The starting design was a 64-residue minibinder that laid its second helix across the strands of an IS110 family transposase from Gammaproteobacteria. Nothing was tested at the bench: all structures and effects on binding were computed.

Target sequence: MSPVVGIDVAKRSFDLAIDLANSKYRTKAKLPNDPKGFQILQTWLQTHAQADSWIVMEATGTYHEALAEFVYGLGYRVCVLNRRRWRCMHAAS

Starting binder sequence: MHLSPSTEKTILSLISEVKSKAEKKGSKKGKYEIIKLLINIVKDDAAGNLSQLKKDFKKILKAI

A model of the two together, with the target as the first chain:
């Protein structure tokens, strides 16, 4: 199983973790929830994640929409938990 | 990735419980426990292992 990235999205920032072996996690906190933070995330994902990694995120309201669209556009597999709804998107190869 | 209706209902109930406990504590530990929960849901669902998913939730609830 490729590593999975989890993201907690807030209005101005987001925090994330990627699973490592044996219930350990690598974390990164307080990336800006804007294009600057998205670019940092892209580089981070290229370093630590796999091309077929799932990115799963939770957000209140619509704060996740730009970020989800961004990582989906990079080709990652995306699941969103919003308002007790679970939605997953996978780009066709 | 897909969830059966029964599995989705169980997962949503467990997520609600974790979020409620994390809000009561108001701690930074609760924030990262939600992220870890989301990761484990995807991993355990991909592995088709609902029993392991329930065990992972119990661990998270104890850690909060």
């Amino acid at each position: 199983m490729s590593p999975v990235v989890g993201i907690d999205v807030a209005k101005r920032s987001f925090d994330l973790a990627i699973d490592l072996a044996n219930s350990k996690y690598r974390t990164k906190a307080k990336l800006p929830n804007d294009p600057k933070g998205f670019q940092i995330l892209q580089t981070w994902l290229q370093t630590h994640a796999q091309a077929d990694s799932w990115i799963v995120m939770e957000a209140t309201g619509t704060y996740h929409e730009a970020l989800a669209e961004f990582v989906y556009g990079l080709g990652y597999r995306v699941c969103v938990l919003n308002r007790r709804r679970w939605r997953c998107m996978h780009a066709a190869s | 990735m897909h969830l059966s209706p029964s599995t989705e209902k169980t997962i949503l109930s467990l997520i609600s419980e974790v979020k409620s406990k994390a809000e009561k504590k108001g701690s930074k530990k609760g924030k990262y426990e939600i992220i870890k929960l989301l990761i484990n849901i995807v991993k355990d669902d991909a592995a088709g292992n609902l029993s392991q998913l329930k065990k992972d939730f119990k661990k998270i609830l104890k850690a909060i």

Along the binder's second helix, Ile35, Leu38, Ile39 and Val42 covered a largely nonpolar surface that included target Val4, Gly6, Ala17, Trp54 and Val56. The first helix rested Leu12 and Ile15 against target Leu81, while binder Leu3 and Ile41 met target Trp86. Salt bridges joined binder Lys19, Lys31 and Lys43 to target Glu58, Asp15 and Asp19, respectively. Each round was compared with the baseline, the best design up to that point.

Round 1 combined p.Ile35Val, p.Ile41Trp and p.Val42Gln and was predicted to be damaging. These second-helix positions had touched the target around Gly6, Trp86 and Val56, respectively, but the variant could not be placed reliably. Burying a polar glutamine may have been costly, though the smaller valine or bulkier tryptophan could equally have been responsible.

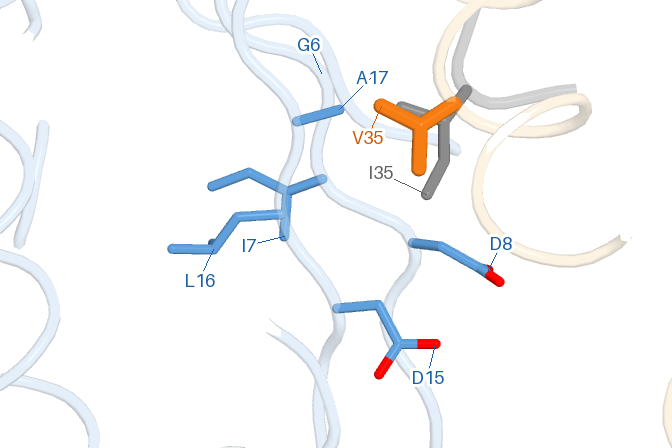
The p.Ile35Val edit near target Gly6, Asp8 and Ala17, with the old side chain in gray, the new one in orange and target residues in blue. Only one of the repeated predictions is pictured each time, with dashes for its possible hydrogen bonds; the text follows the consensus of the predictions, so the two can differ.

In round 2, p.Lys43Arg was predicted to be tolerated, with no clear change. Like lysine, arginine at this second-helix position lay against target Val4 and formed a salt bridge with target Asp19. Either long, positive side chain apparently served, and the baseline kept lysine.

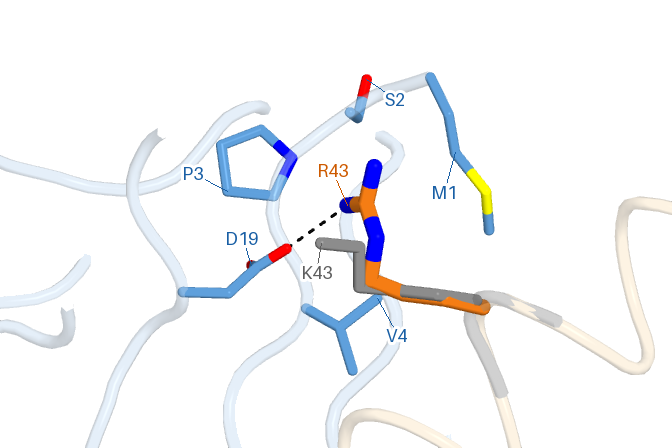
The p.Lys43Arg edit beside target Val4 and Asp19.

Round 3 made p.Val42Leu, which was predicted to be damaging. The valine had sat on the second helix among target Val4, Trp54, Val56 and Trp86, and no dependable arrangement emerged with leucine. Since leucine is also nonpolar, the likely difficulty was its size or shape in a snug site.

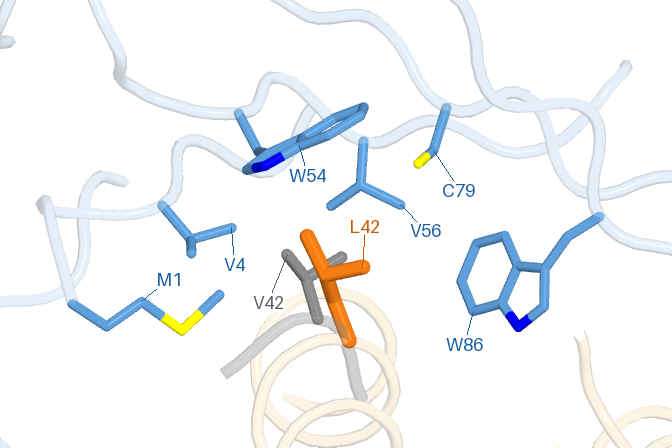
The p.Val42Leu edit among target Val4, Trp54, Val56 and Trp86.

The edit in round 4, p.Asp45Leu, was predicted to be strongly advantageous. Aspartate, late in the second helix, had made no lasting contact with the target, whereas leucine settled against target Trp86. Replacing a charge with a hydrocarbon beside the indole ring probably buried more nonpolar surface. The edit was carried forward.

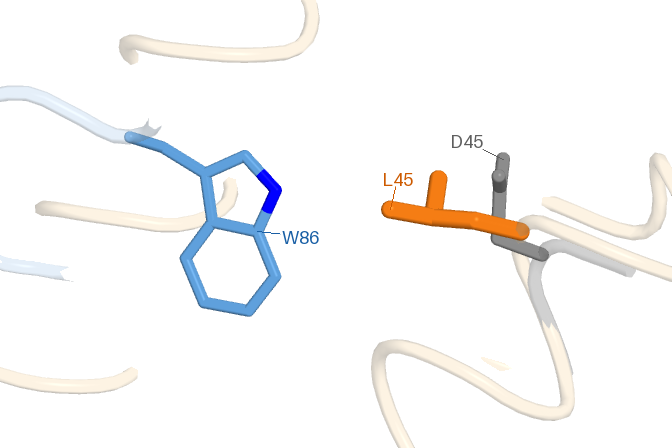
The p.Asp45Leu edit next to target Trp86.

Round 5 introduced p.Ile15Tyr on the first helix, and it was predicted to be advantageous. In the baseline, isoleucine had touched target Leu81 and Trp86. Tyrosine kept Leu81 and reached target Glu58, lying against it and forming a hydrogen bond. A ring tipped with a hydroxyl seemed well suited to this border between nonpolar and acidic surface. Tyr15 joined the baseline.

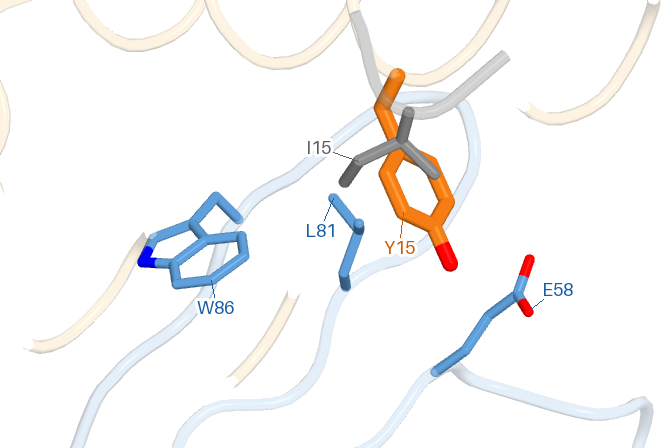
The p.Ile15Tyr edit with target Glu58, Leu81 and Trp86.

For round 6, p.Ile11Val was predicted to be tolerated and essentially neutral. The first-helix isoleucine had only grazed target Trp86, and valine rested against it more fully. That small adjustment between similar side chains brought no evident benefit, so it was not kept.

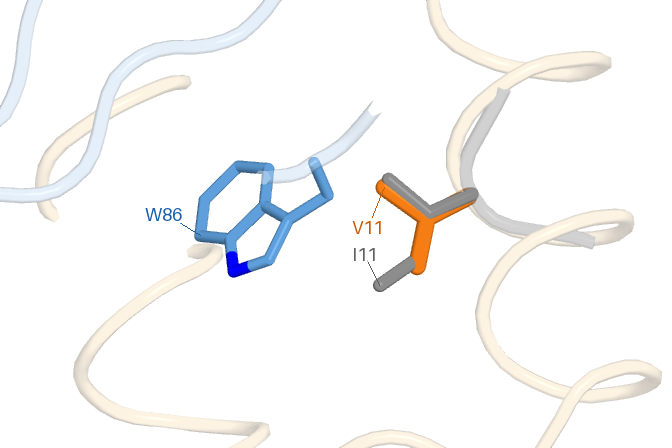
The p.Ile11Val edit beside target Trp86.

Together, p.Leu3Glu, p.Ile35Val and p.Leu38Phe were predicted to be severely damaging in round 7. In the binder's opening loop, glutamate gave up the contact leucine had made with target Trp86. On the second helix, Val35 retained target Gly6 and Asp8 but lost Asp15 and Ala17, while Phe38 kept target Val56 and traded Met57 for Glu58 and Leu81. Lost nonpolar cover and crowding by the ring were both plausible causes, and this round could not separate them.

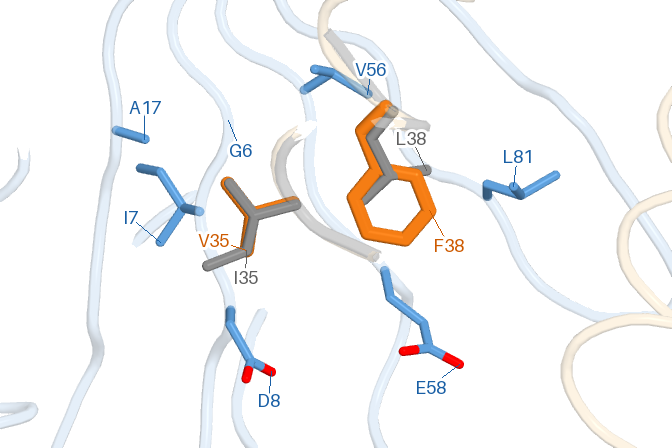
The p.Ile35Val and p.Leu38Phe edits with target Gly6, Asp8, Val56, Glu58 and Leu81.

Round 8 grouped p.Glu8Leu, p.Lys36Tyr and p.Ala46Asp, a set predicted to be tolerated without net gain. On the first helix, Glu8 had formed a salt bridge with target Arg85 and a hydrogen bond to the backbone of target Trp86; leucine replaced these with nonpolar contact to Trp86. On the second helix, Tyr36 kept target Tyr25 and added Ala17, and Asp46 touched target Met1 as alanine had. Gains and losses may have cancelled, and the baseline stood.

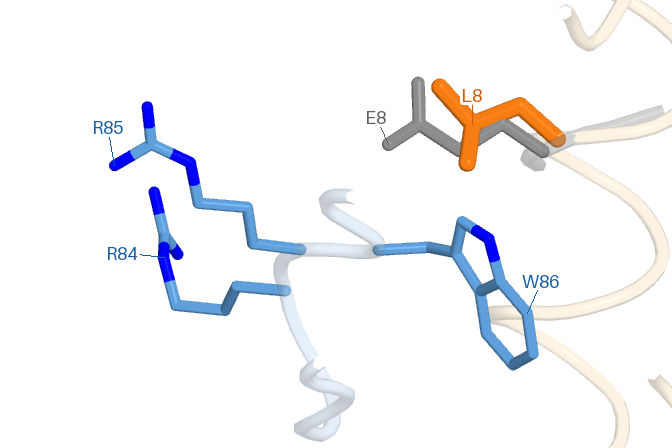
The p.Glu8Leu edit near target Arg84, Arg85 and Trp86.

In round 9, p.Ile34Phe was predicted to be tolerated, leaving the design about level with the baseline. Isoleucine on the second helix had lacked a consistent partner, and the longer phenylalanine reached target Glu58. Binder Tyr15 gained target Asn82 and Arg83, but binder Lys31 and Lys43 slipped off target Asp8 and Val4, respectively, perhaps offsetting any benefit. The edit was not adopted here.

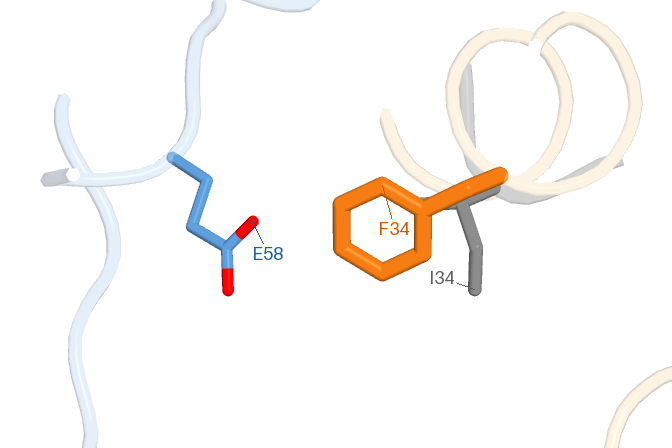
The p.Ile34Phe edit next to target Glu58.

Round 10 tried p.Leu38Val, and the change was predicted to be highly damaging. Leucine, in the middle of the second helix, had lain on target Val56 and Met57; valine touched Val56 and Leu81. Binder Tyr15 also stopped resting against target Glu58, and binder Leu45 parted from target Trp86. Leucine's reach may have set the seating of the helix on which those other contacts depended.

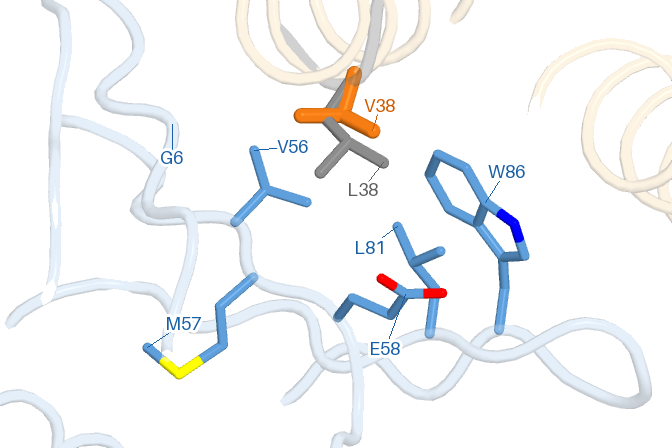
The p.Leu38Val edit among target Val56, Met57, Glu58 and Leu81.

The p.Ile35Leu edit of round 11 was predicted to be damaging. Leucine kept this second-helix position's contacts with target Gly6, Asp8, Asp15 and Ala17 and added Ile7 and Leu16, so the contacts alone did not explain the decline. Isoleucine's shape may simply have fitted better over the glycine, which has no side chain to fill the space.

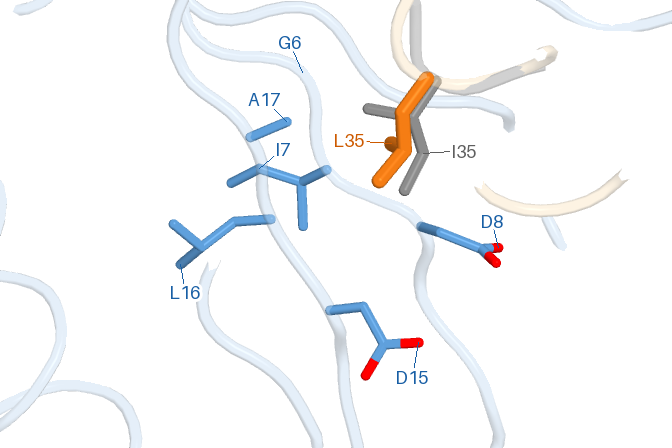
The p.Ile35Leu edit over target Gly6, Ile7, Asp8, Asp15, Leu16 and Ala17.

Round 12 brought p.Lys36Asp, also predicted to be damaging. Lysine had stretched from the second helix to target Tyr25, while aspartate found no stable partner. That tyrosine also lost its contact with binder Ile39 and its hydrogen bond with binder Asn40. Aspartate is short and poorly suited to helices, and probably could not replace a long chain lying along the ring.

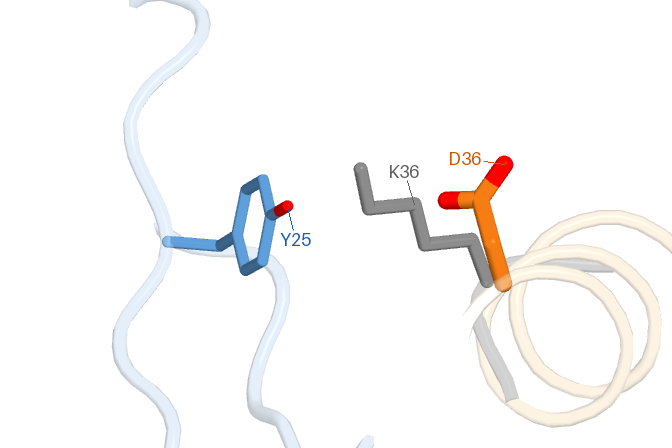
The p.Lys36Asp edit beside target Tyr25.

In round 13, the combination of p.Ile11Val, p.Ile34Phe and p.Ile41Ala was predicted to be advantageous. As before, Val11 closed on target Trp86 and Phe34 reached target Glu58. Ala41, on the second helix, still touched Trp86 despite its small size, although binder Val42 no longer did. The first two edits had been neutral separately, which pointed to the alanine or to cooperation among the edits, perhaps by giving the tryptophan more room. Alanine was never tried alone, and all three passed into the baseline.

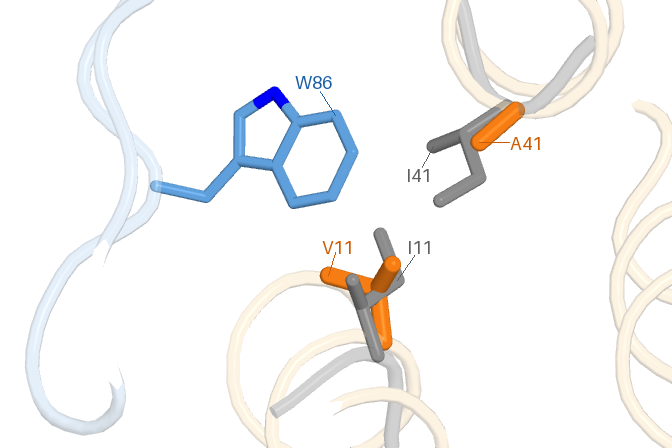
The p.Ile41Ala and p.Ile11Val edits around target Trp86.

Round 14 made p.Tyr15Asp, predicted to be very damaging. Tyrosine had hydrogen-bonded to target Glu58 and lain along target Leu81, Asn82 and Arg83. Aspartate instead met target Arg85 and bonded to its backbone, and the binder shifted, with its Met1 leaving target Cys88 and its Leu3 leaving target Trp86. Removing the ring and placing a negative charge near Glu58 likely both contributed.

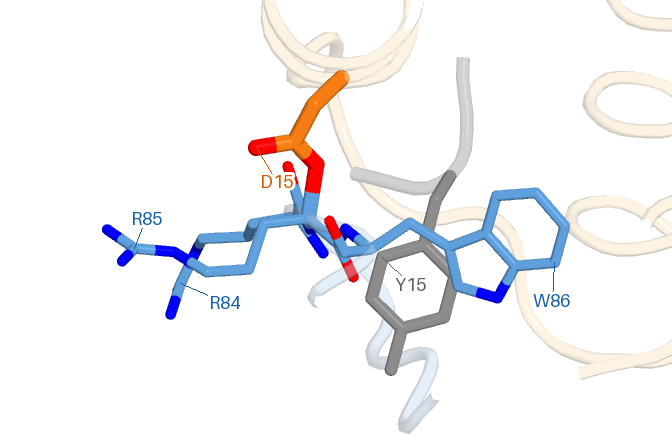
The p.Tyr15Asp edit near target Arg84, Arg85 and Trp86, with the old binder overlaid on the new pose.

Next came p.Lys36Met in round 15, predicted to be tolerated with little difference either way. Methionine lay against target Tyr25 as lysine had, suggesting that a long, flexible chain mattered more here than a positive charge. Lysine stayed in the baseline.

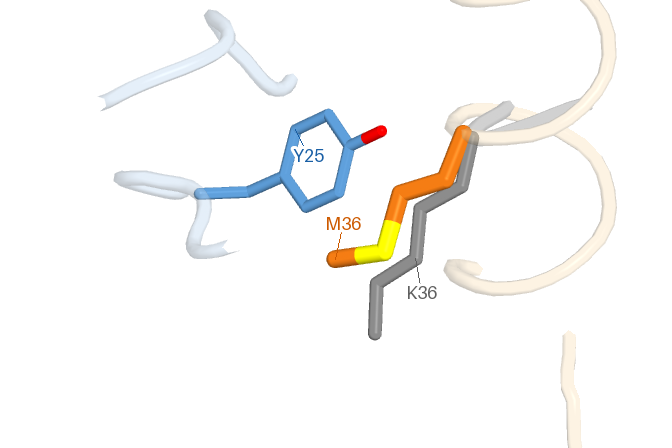
The p.Lys36Met edit next to target Tyr25.

In round 16, p.Leu37Trp was predicted to be advantageous. Leucine at this second-helix position had not engaged the target in any sustained way, but tryptophan reached target Trp86. Elsewhere, binder Lys19 came to rest on target Glu58 and binder Ile35 lost target Asp15. The large ring probably helped enclose the target's tryptophan, and the edit was retained.

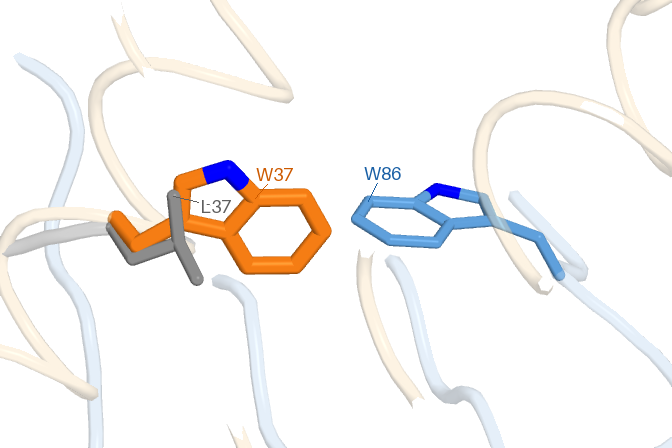
The p.Leu37Trp edit with target Trp86.

Round 17 introduced p.Lys36Ile, which was predicted to be severely damaging. Isoleucine still touched target Tyr25, and the only contact lost was between binder Ala41 and target Trp86, which hardly explained so large a drop. Unlike lysine, methionine and tyrosine, isoleucine branches right beside the backbone and may have fitted awkwardly here.

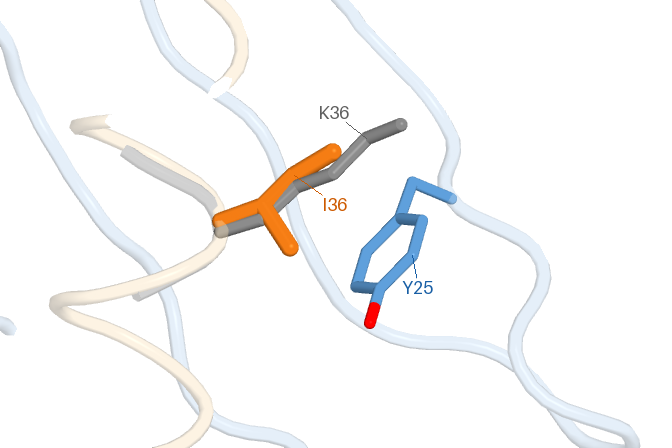
The p.Lys36Ile edit beside target Tyr25.

The best design overall was the baseline set in round 16, carrying p.Ile11Val, p.Ile15Tyr, p.Ile34Phe, p.Leu37Trp, p.Ile41Ala and p.Asp45Leu. It was predicted to be far better than the start, and its interface was modelled with confidence.

Final binder sequence: MHLSPSTEKTVLSLYSEVKSKAEKKGSKKGKYEFIKWLINAVKDLAAGNLSQLKKDFKKILKAI

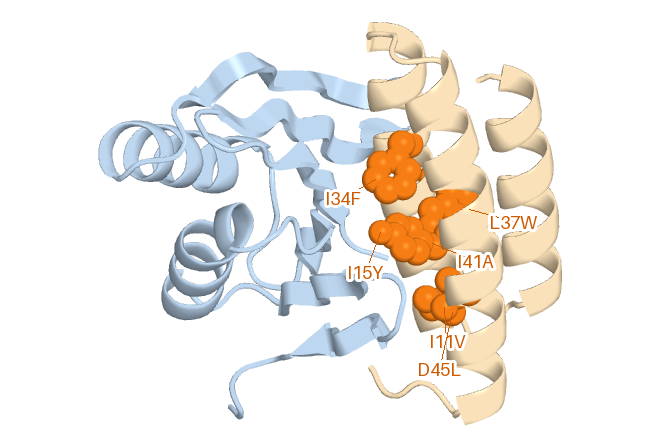
The whole final complex, with the target in pale blue, the binder in pale orange and side chains that differ from the start as orange spheres.

The predictions favored a binder whose second helix presented closely fitted nonpolar side chains to the target's strands: Ile35 over target Gly6, Leu38 on target Val56, and Val42 between target Val4 and Trp54. Even conservative replacements at these positions were predicted to be damaging. Binder Ile39 shared that surface but was never varied. Around target Trp86, the predictions favored more nonpolar cover, most clearly from binder Leu45 and also from Trp37, with a small Ala41 favored in the company of Val11 and Phe34.

At the edges, they favored tyrosine at binder position 15 to span target Glu58 and Leu81, lysine or methionine at position 36 along target Tyr25, and lysine or arginine equally at position 43 opposite target Asp19. They argued against aspartate at binder positions 15, 36 and 45, isoleucine at 36, and reshaping the central side chains, even where a replacement touched more of the target.